The target is a phage related protein from Bartonella.

Target sequence: MTKQQETIALKAYERLQELFAVKADGEVIATAMRILSCGLKISQNSDDEGMSLAYGMALETVSEWALIETVKRILRGEEKTISETFFPTTCEFVRLCRDLEEGLLTTANLVRKAVLNTQAKTVKQQERRENVIPLTKTAS

Starting nanobody, numbered sequentially along its chain: QVQLVESGGGLVQPGRSLRLSCAASGYISGLLLMAWYRQAPGKQRELVASILYGGSAEYADSVKGRFTISRDNGKNTVYLQMNSLKPEDTAVYYCNVGLGEYWGQGTQVTVSS

Predicted starting complex, target first:
């Protein structure tokens, strides 16, 4: 891995943490639900106010980015574990958002740890070359 | 497996613009980070720009303000908009994913009078 690739890898983890720190607020959640309702059917007999409260409570801890990206993925038919016809349940919606966040963070963190391990080995090798005095055969 | 198809290179005059595209096929976890590199004759391959799945971008100092990287996650495609091209930008441009694991075939960009 090149030095440039190492820098990118270390920055990627930090940038994802920053991105996921911005949590979805009630207005973004309400907008996401309205958009999904245009493309998906809702099971009948749920009141609108009760649904807004339930989804608001379920989604308030996910990032705004993950919410928006998940909506796009659902509408594009890219989420194969849920219905393409019916609105996802609160549990399904939260799971999709969190799986997206956790998948990206886990991948970036594994790469970050591998880069840090490689850098630590390189420093130790340089210290060995600069500081280690080879033993001579006459020094017995 | 990931396959990368680059397009958009060509011969242009200084000061003009080009837009490079790279369409990737494969699983989404391999597409966390997409990047453009370039290699001029006799030089080492160097990073031009990179972009995360979430849209955060980084640029080499030599291209900041002139080049813009973007991506379309629905199409698994990364773009490089290159404005105000200079002769020094002449190189083969490569699409990269997986931090060097997968490379495209390269597309030639030549900037000369």
């Amino acid at each position: 891995m090149t030095k440039q690739q190492e820098t990118i890898a270390l920055k990627a983890y930090e940038r994802l943490q920053e991105l996921f720190a911005v949590k979805a607020d009630g207005e973004v959640i309400a907008t996401a639900m309205r958009i999904l309702s245009c493309g998906l059917k809702i099971s009948q007999n749920s009141d609108d106010e009760g649904m807004s409260l339930a989804y608001g409570m379920a989604l308030e801890t996910v990032s705004e980015w993950a919410l928006i990206e998940t909506v796009k993925r659902i509408l594009r038919g890219e989420e194969k574990t849920i219905s393409e016809t019916f609105f996802p349940t609160t549990c399904e919606f939260v799971r999709l958002c969190r799986d997206l966040e956790e998948g990206l963070l886990t991948t970036a963190n594994l790469v970050r740890k591998a880069v840090l391990n490689t850098q630590a080995k390189t420093v130790k090798q340089q210290e060995r070359r600069e500081n280690v005095i080879p033993l001579t055969k006459t020094a017995s | 497996q990931v396959q990368l198809v680059e397009s958009g290179g060509g011969l242009v005059q200084p000061g003009r613009s080009l837009r490079l595209s790279c369409a990737a096929s494969g699983y989404i976890s391999g597409l966390l980070l997409m990047a453009w590199y370039r290699q001029a004759p006799g030089k080492q391959r160097e990073l031009v720009a990179s972009i995360l799945y979430g849209g955060s971008a980084e640029y080499a100092d030599s291209v900041k303000g002139r080049f813009t990287i973007s991506r379309d996650n629905g199409k698994n495609t990364v773009y490089l908009q290159m404005n105000s091209l200079k002769p020094e930008d002449t190189a083969v441009y490569y699409c990269n994913v997986g931090l060097g694991e997968y490379w495209g075939q390269g597309t030639q960009v030549t900037v000369s009078s």

All structures and binding outcomes here are computed, not measured.

## Candidate 1: S56K and L99V

Q: Do S56K in the binder's CDR2 loop and L99V in CDR3 improve on the starting design?

A: No, predicted binding declines. Neither design can be placed reliably on the target, so contacts cannot explain why. The starting design remains the baseline.

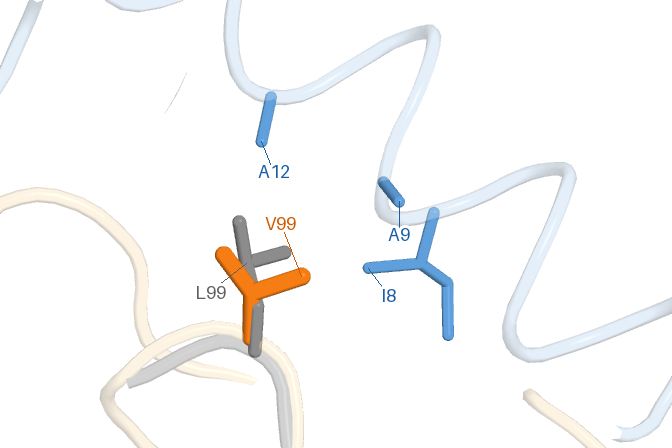
L99V near target Ile8, Ala9 and Ala12, with the old binder overlaid on the new model: old side chain gray, new orange, target blue. Throughout, dashed lines are the polar contacts of just the one model drawn; the text goes by what most predictions agree on, which may be fewer bonds.

## Candidate 2: S29G

Q: Is S29G in CDR1 beneficial, detrimental or neutral?

A: Beneficial, the prediction says. The binder now has a credible placement, although Gly29 only grazes target Thr107. Glycine's backbone freedom may help the loop settle. This becomes the baseline.

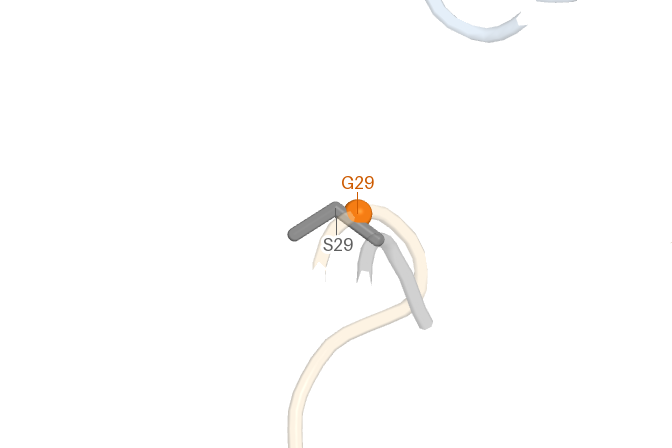
S29G, with no target residue close enough to draw.

## Candidate 3: L32F and Y53V

Q: How would L32F in CDR1 and Y53V in CDR2 change the interaction?

A: They are predicted to strengthen it. Leu32 rests against target Thr107 and Ala108; the larger Phe32 also reaches Ala12 and Val111, plausibly covering more nonpolar helix surface. Val53 keeps tyrosine's contacts with target Trp65 and Leu104. Binder Ser56 switches from packing to hydrogen bonding with target Arg15, while binder Ser50 leaves target Ile8. Both substitutions carry forward, their separate effects unknown.

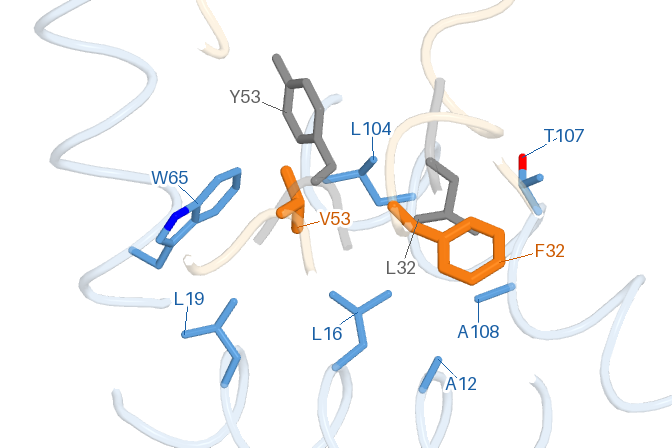
L32F and Y53V among target Ala12, Trp65, Leu104, Thr107 and Ala108.

## Candidate 4: L99K

Q: What happens to binding with L99K in CDR3?

A: Predicted binding drops sharply. Leu99 nestles against target Gln5, Ile8, Ala9 and Val111, whereas the lysine version has no dependable placement. Burying a charge in this mostly nonpolar patch is probably costly.

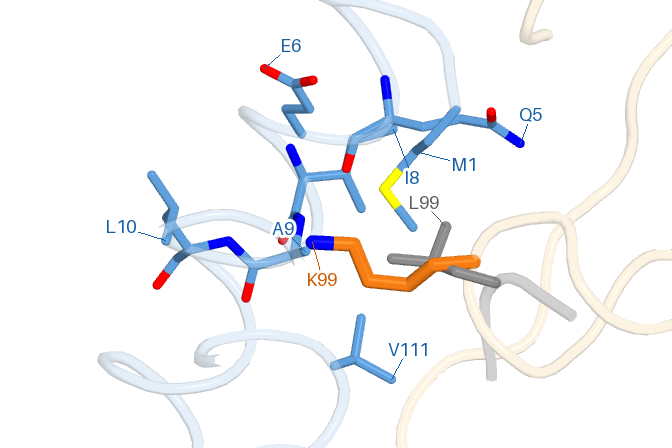
L99K overlaid on the baseline model, near target Gln5, Ile8, Ala9 and Val111.

## Candidate 5: G54L and E58W

Q: Do G54L and E58W, both in CDR2, improve on the baseline?

A: No, modelled binding declines steeply, and the placement becomes uncertain. Gly54 skims target Leu19 and Trp65, while Glu58 forms salt bridges with target Lys11 and Arg15. Tryptophan cannot replace those charge pairs, and leucine may crowd the loop.

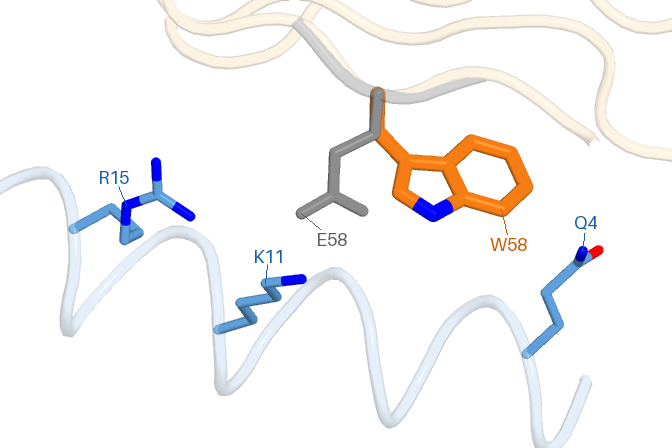
E58W overlaid on the baseline model, near target Gln4, Lys11 and Arg15.

## Candidate 6: G29S and F32H

Q: Which label fits G29S with F32H in CDR1: beneficial, detrimental or neutral?

A: Strongly detrimental in the prediction, with no trustworthy bound structure. Ser29 reverses an earlier gain beside target Thr107, and polar histidine may suit target Ala12, Ala108 and Val111 less well than phenylalanine does.

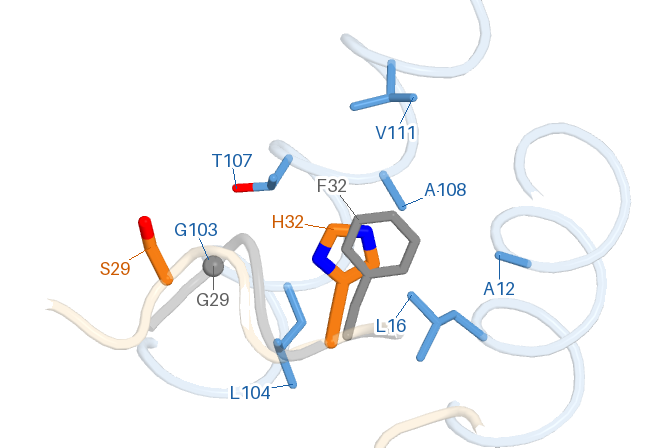
F32H and G29S beside target Ala12, Thr107, Ala108 and Val111.

## Candidate 7: V53M and G54I

Q: How would V53M and G54I in CDR2 affect the interaction?

A: They are expected to weaken it greatly. Val53 leans on target Trp65 and Leu104, and Gly54 lies near target Leu19. Two larger side chains may not fit here, though the new model is too uncertain to show it.

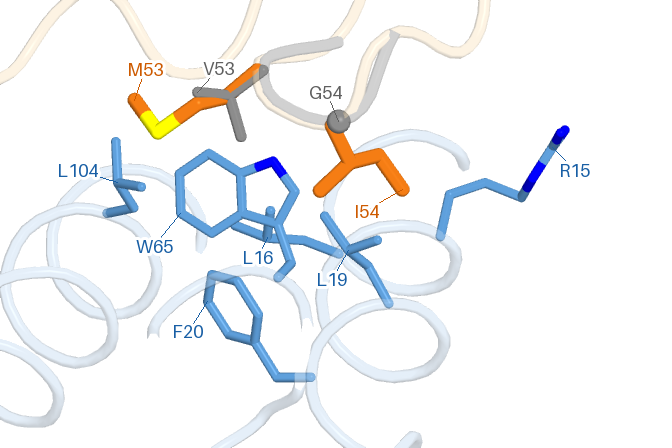
V53M and G54I overlaid on the baseline model, near target Leu19, Trp65 and Leu104.

## Candidate 8: L99F

Q: What does L99F alone do to binding?

A: Predicted binding decreases. Leucine's fit against target Gln5, Ile8, Ala9 and Val111 gives way to an unresolved interface. Both side chains are hydrophobic, so shape may matter in this version of CDR3.

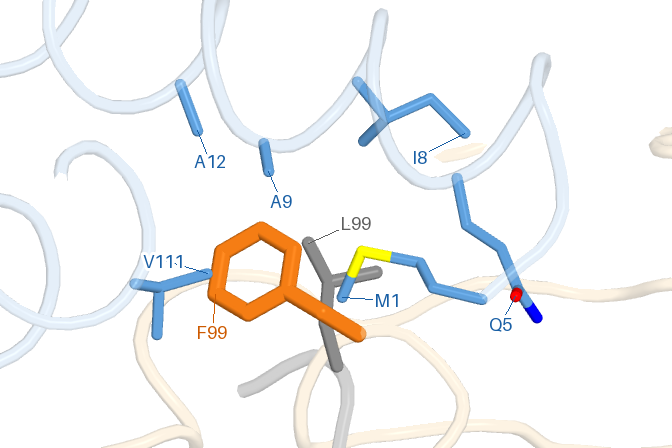
L99F beside target Gln5, Ile8, Ala9 and Val111.

## Candidate 9: L33G and L99V

Q: Does binding improve with L33G in CDR1 and L99V in CDR3?

A: No, computed binding falls far below the baseline, leaving no reliable placement. Leu33 only brushes target Ile8 but may support its own loop. Valine may be too short to span the target patch that Leu99 covers.

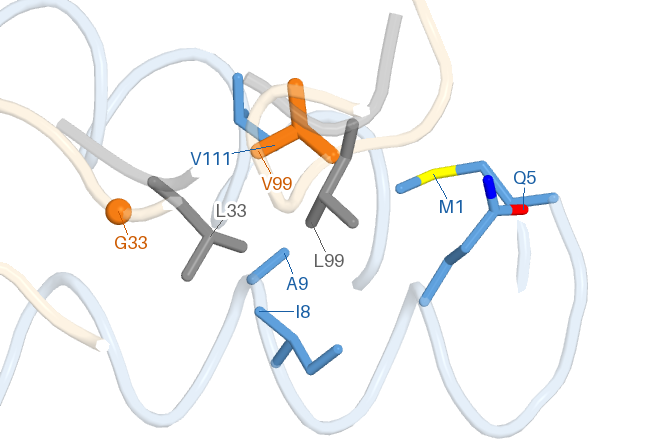
L99V and L33G near target Gln5, Ile8, Ala9 and Val111.

## Candidate 10: G54L

Q: On its own, is G54L beneficial, detrimental or neutral?

A: Severely detrimental, as modelled. Glycine's glancing contact with target Leu19 and Trp65 gives way to an uncertain complex, suggesting that a bulky hydrophobic group fits poorly here. This CDR2 substitution could account for candidate 5, so the effect of E58W remains unknown.

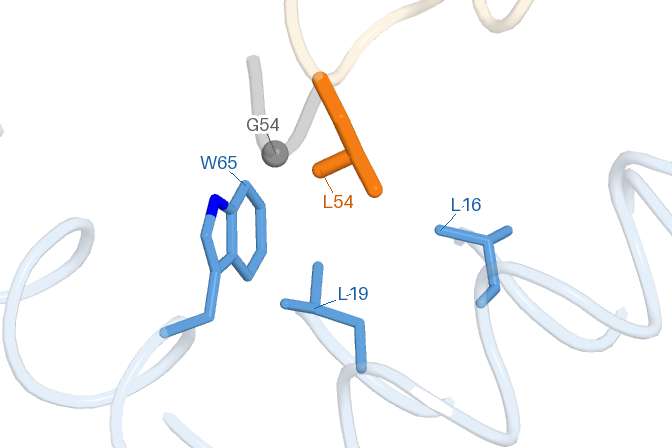
G54L beside target Leu16, Leu19 and Trp65.

## Candidate 11: E58D and G98N

Q: How would E58D in CDR2 and G98N in CDR3 change the interaction?

A: They are predicted to strengthen it greatly. The shorter Asp58 keeps the salt bridge to target Lys11 but loses the one to Arg15. Asn98 lightly meets target Thr107 as well as Val111, glycine's neighbor.

Those contacts hardly explain the gain, which may be indirect: binder Gly30 adds a backbone hydrogen bond to target Thr107, and binder Phe32 reaches target Leu16. Both substitutions join the baseline.

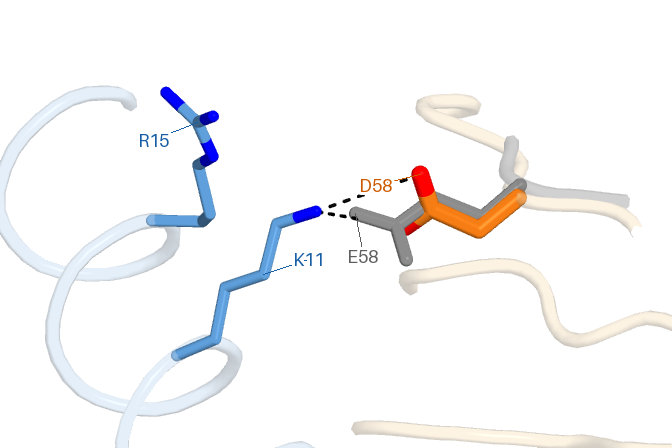
E58D beside target Lys11 and Arg15.

## Candidate 12: F32Y and L99R

Q: What happens with F32Y in CDR1 and L99R in CDR3?

A: Expected binding decreases sharply, and no convincing complex emerges. Tyrosine adds a hydroxyl where Phe32 meets target Ala12, Leu16 and Ala108. Arginine brings charge to Leu99's place beside target Ile8 and Ala9, probably repeating lysine's problem.

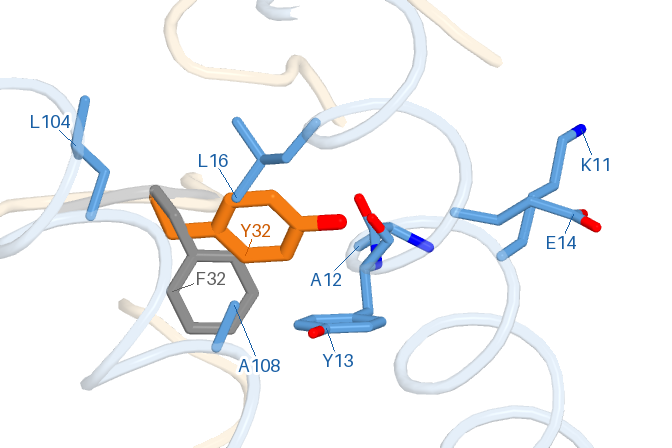
F32Y overlaid on the baseline model, near target Ala12, Tyr13, Leu16 and Ala108.

## Candidate 13: G30F and N98K

Q: Do G30F in CDR1 and N98K in CDR3 improve on the baseline?

A: No, predicted binding declines. Phe30 lies against target Thr107, Lys98 presses more closely than asparagine on target Thr107 and Val111, and binder Leu52 reaches target Leu16. However, Gly30's backbone hydrogen bond disappears, perhaps outweighing the extra packing.

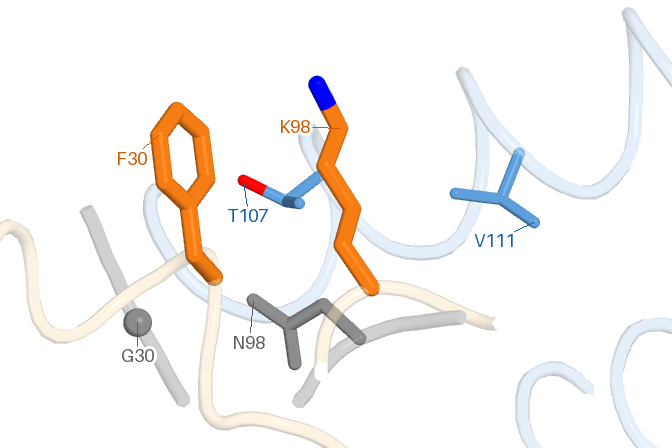
G30F and N98K near target Thr107 and Val111, with the old binder overlaid on the new model.

## Candidate 14: G30A, G54D and L99F

Q: Are G30A, G54D and L99F, one in each CDR, together beneficial, detrimental or neutral?

A: Beneficial, by prediction. Where glycine made little contact, Asp54 forms a salt bridge with target Arg15 and rests on Leu19. Ala30 loses the backbone hydrogen bond to target Thr107, but binder Gly29 gains one. Phe99 keeps leucine's contacts with target Gln5, Ile8 and Ala9.

Binder Ile28 and Phe32 also reach target Leu100 and Tyr13, respectively, while binder Leu47 leaves target Gln4. The new charge pair plausibly helps, especially as L99F alone fared worse earlier, but its effect is not isolated. All three enter the baseline.

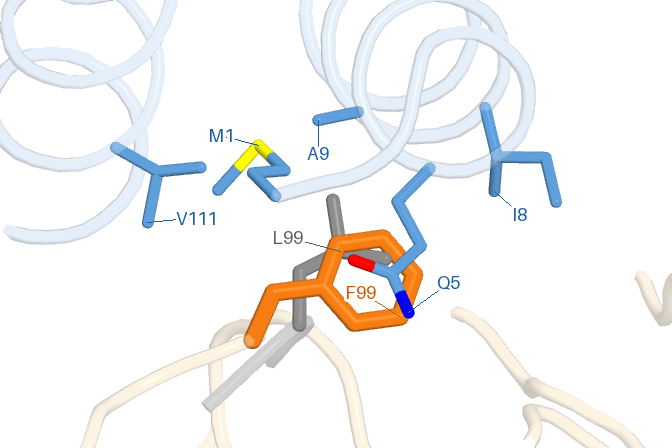
L99F among target Gln5, Ile8, Ala9 and Val111.

## Candidate 15: L52I

Q: How would L52I in CDR2 change the interaction?

A: It likely wouldn't, according to the prediction. Both isomers sit against target Ala12 and Arg15. Binder Asp54 gains packing with target Arg15 while binder Phe32 and Leu33 lose some of theirs, possibly an even trade. The baseline keeps Leu52.

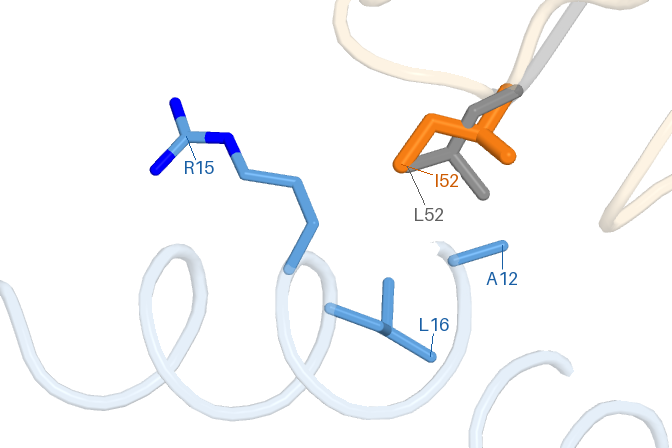
L52I beside target Ala12, Arg15 and Leu16.

## Candidate 16: F32P and F99S

Q: What happens to binding with F32P in CDR1 and F99S in CDR3?

A: Predicted binding stays about level. With both rings gone, the binder shifts. Pro32 covers a smaller target patch of Leu104, Thr107 and Ala108, and Ser99 hydrogen bonds to the backbone of target Gln5.

Binder Gly29 and Tyr37 lose their hydrogen bonds, but binder Leu33 and Leu47 now meet target Ile8, and Leu47 gains a backbone hydrogen bond to target Gln4. This rearrangement may compensate. The baseline stands.

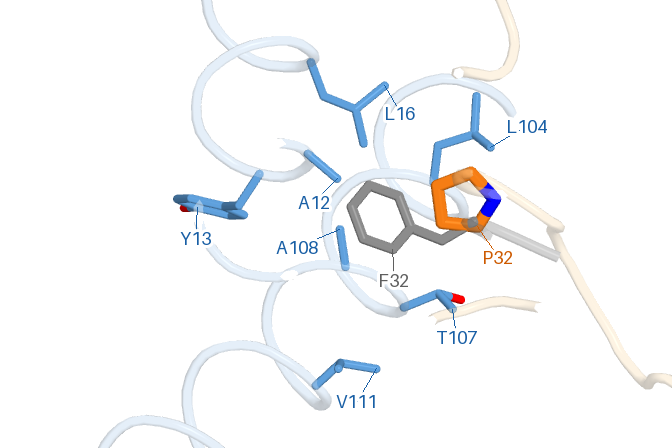
F32P among target Ala12, Leu104, Thr107 and Ala108.

## Candidate 17: F32L and N98F

Q: Does binding improve with F32L in CDR1 and N98F in CDR3?

A: No, modelled binding declines steeply. Leu32 keeps most of phenylalanine's contacts but misses target Tyr13. Phe98 retains target Val111 and adds Thr107, which loses its hydrogen bond to binder Gly29. These losses may contribute, though neither substitution can be blamed alone.

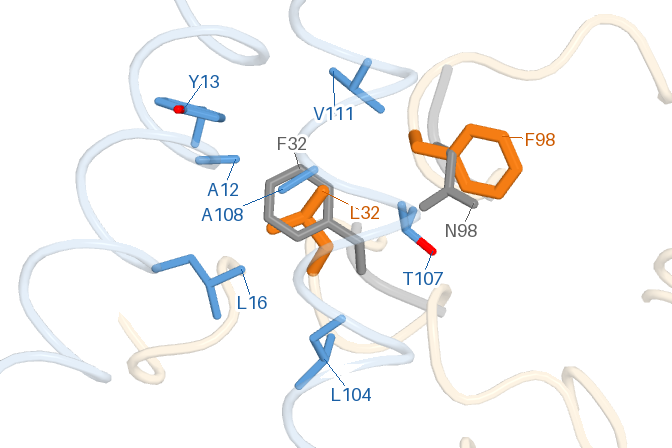
F32L and N98F near target Tyr13, Leu16, Thr107 and Val111.

## Candidate 18: G29S and L31R

Q: Is G29S with L31R in CDR1 beneficial, detrimental or neutral?

A: Strongly detrimental to predicted binding. Local contacts explain little: Ser29 keeps the backbone hydrogen bond to target Thr107, and Arg31, like leucine, just skims target Leu104. Binder Ile28, Phe32 and Leu33 lose target Leu100, Tyr13 and Ala12, respectively, so the loop may sit less well despite new contacts elsewhere.

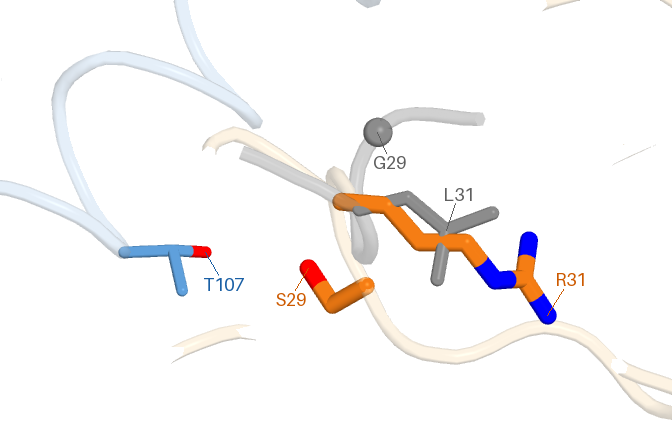
G29S and L31R near target Thr107, with the old binder overlaid on the new model.

## The resulting design

Candidate 14 is the best overall, with far better predicted binding than the start and a confidently modelled interface. It carries S29G, G30A, L32F, Y53V, G54D, E58D, G98N and L99F.

Final sequence: QVQLVESGGGLVQPGRSLRLSCAASGYIGALFLMAWYRQAPGKQRELVASILVDGSADYADSVKGRFTISRDNGKNTVYLQMNSLKPEDTAVYYCNVNFGEYWGQGTQVTVSS

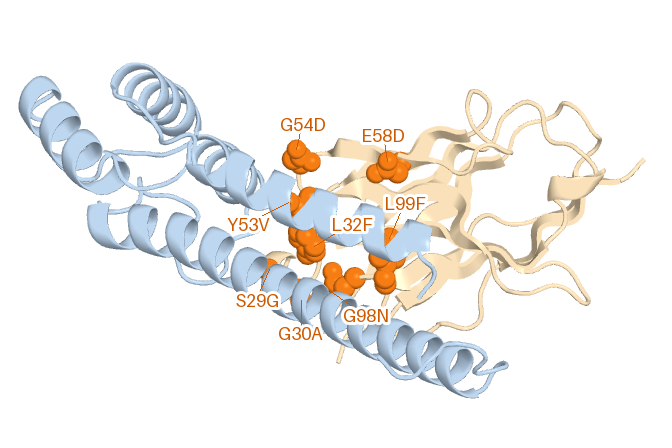
The final complex, with the target pale blue, the binder pale orange and side chains that differ from the start as orange spheres.

## What the predictions favor

The predictions favor hydrophobic coverage of the target's helices. Binder Phe32 is central, spanning target Ala12, Tyr13, Leu16, Thr107, Ala108 and Val111. Binder position 99 covers target Gln5, Ile8 and Ala9 with leucine or, depending on the accompanying substitutions, phenylalanine. Leucine or isoleucine serves at binder position 52, and Val53 suits target Trp65 and Leu104.

Polar contacts complete the interface. Glycine is favored at binder position 29, where the backbone bonds to target Thr107. Binder Asp54 pairs with target Arg15, and the compact Asp58 and Asn98 are favored together. In the binder's framework, Tyr37 hydrogen bonds to target Gln5 and Asp72 pairs with target Arg76.

The clearest things to avoid in the binder are positive charge at 99 and bulky hydrophobic side chains at 54. Polar rings at 32 and large residues at 98 also look unfavorable, though they appear only in combinations. Extra packing alone does not reliably improve predicted binding, particularly when CDR1 gives up its own contacts in exchange.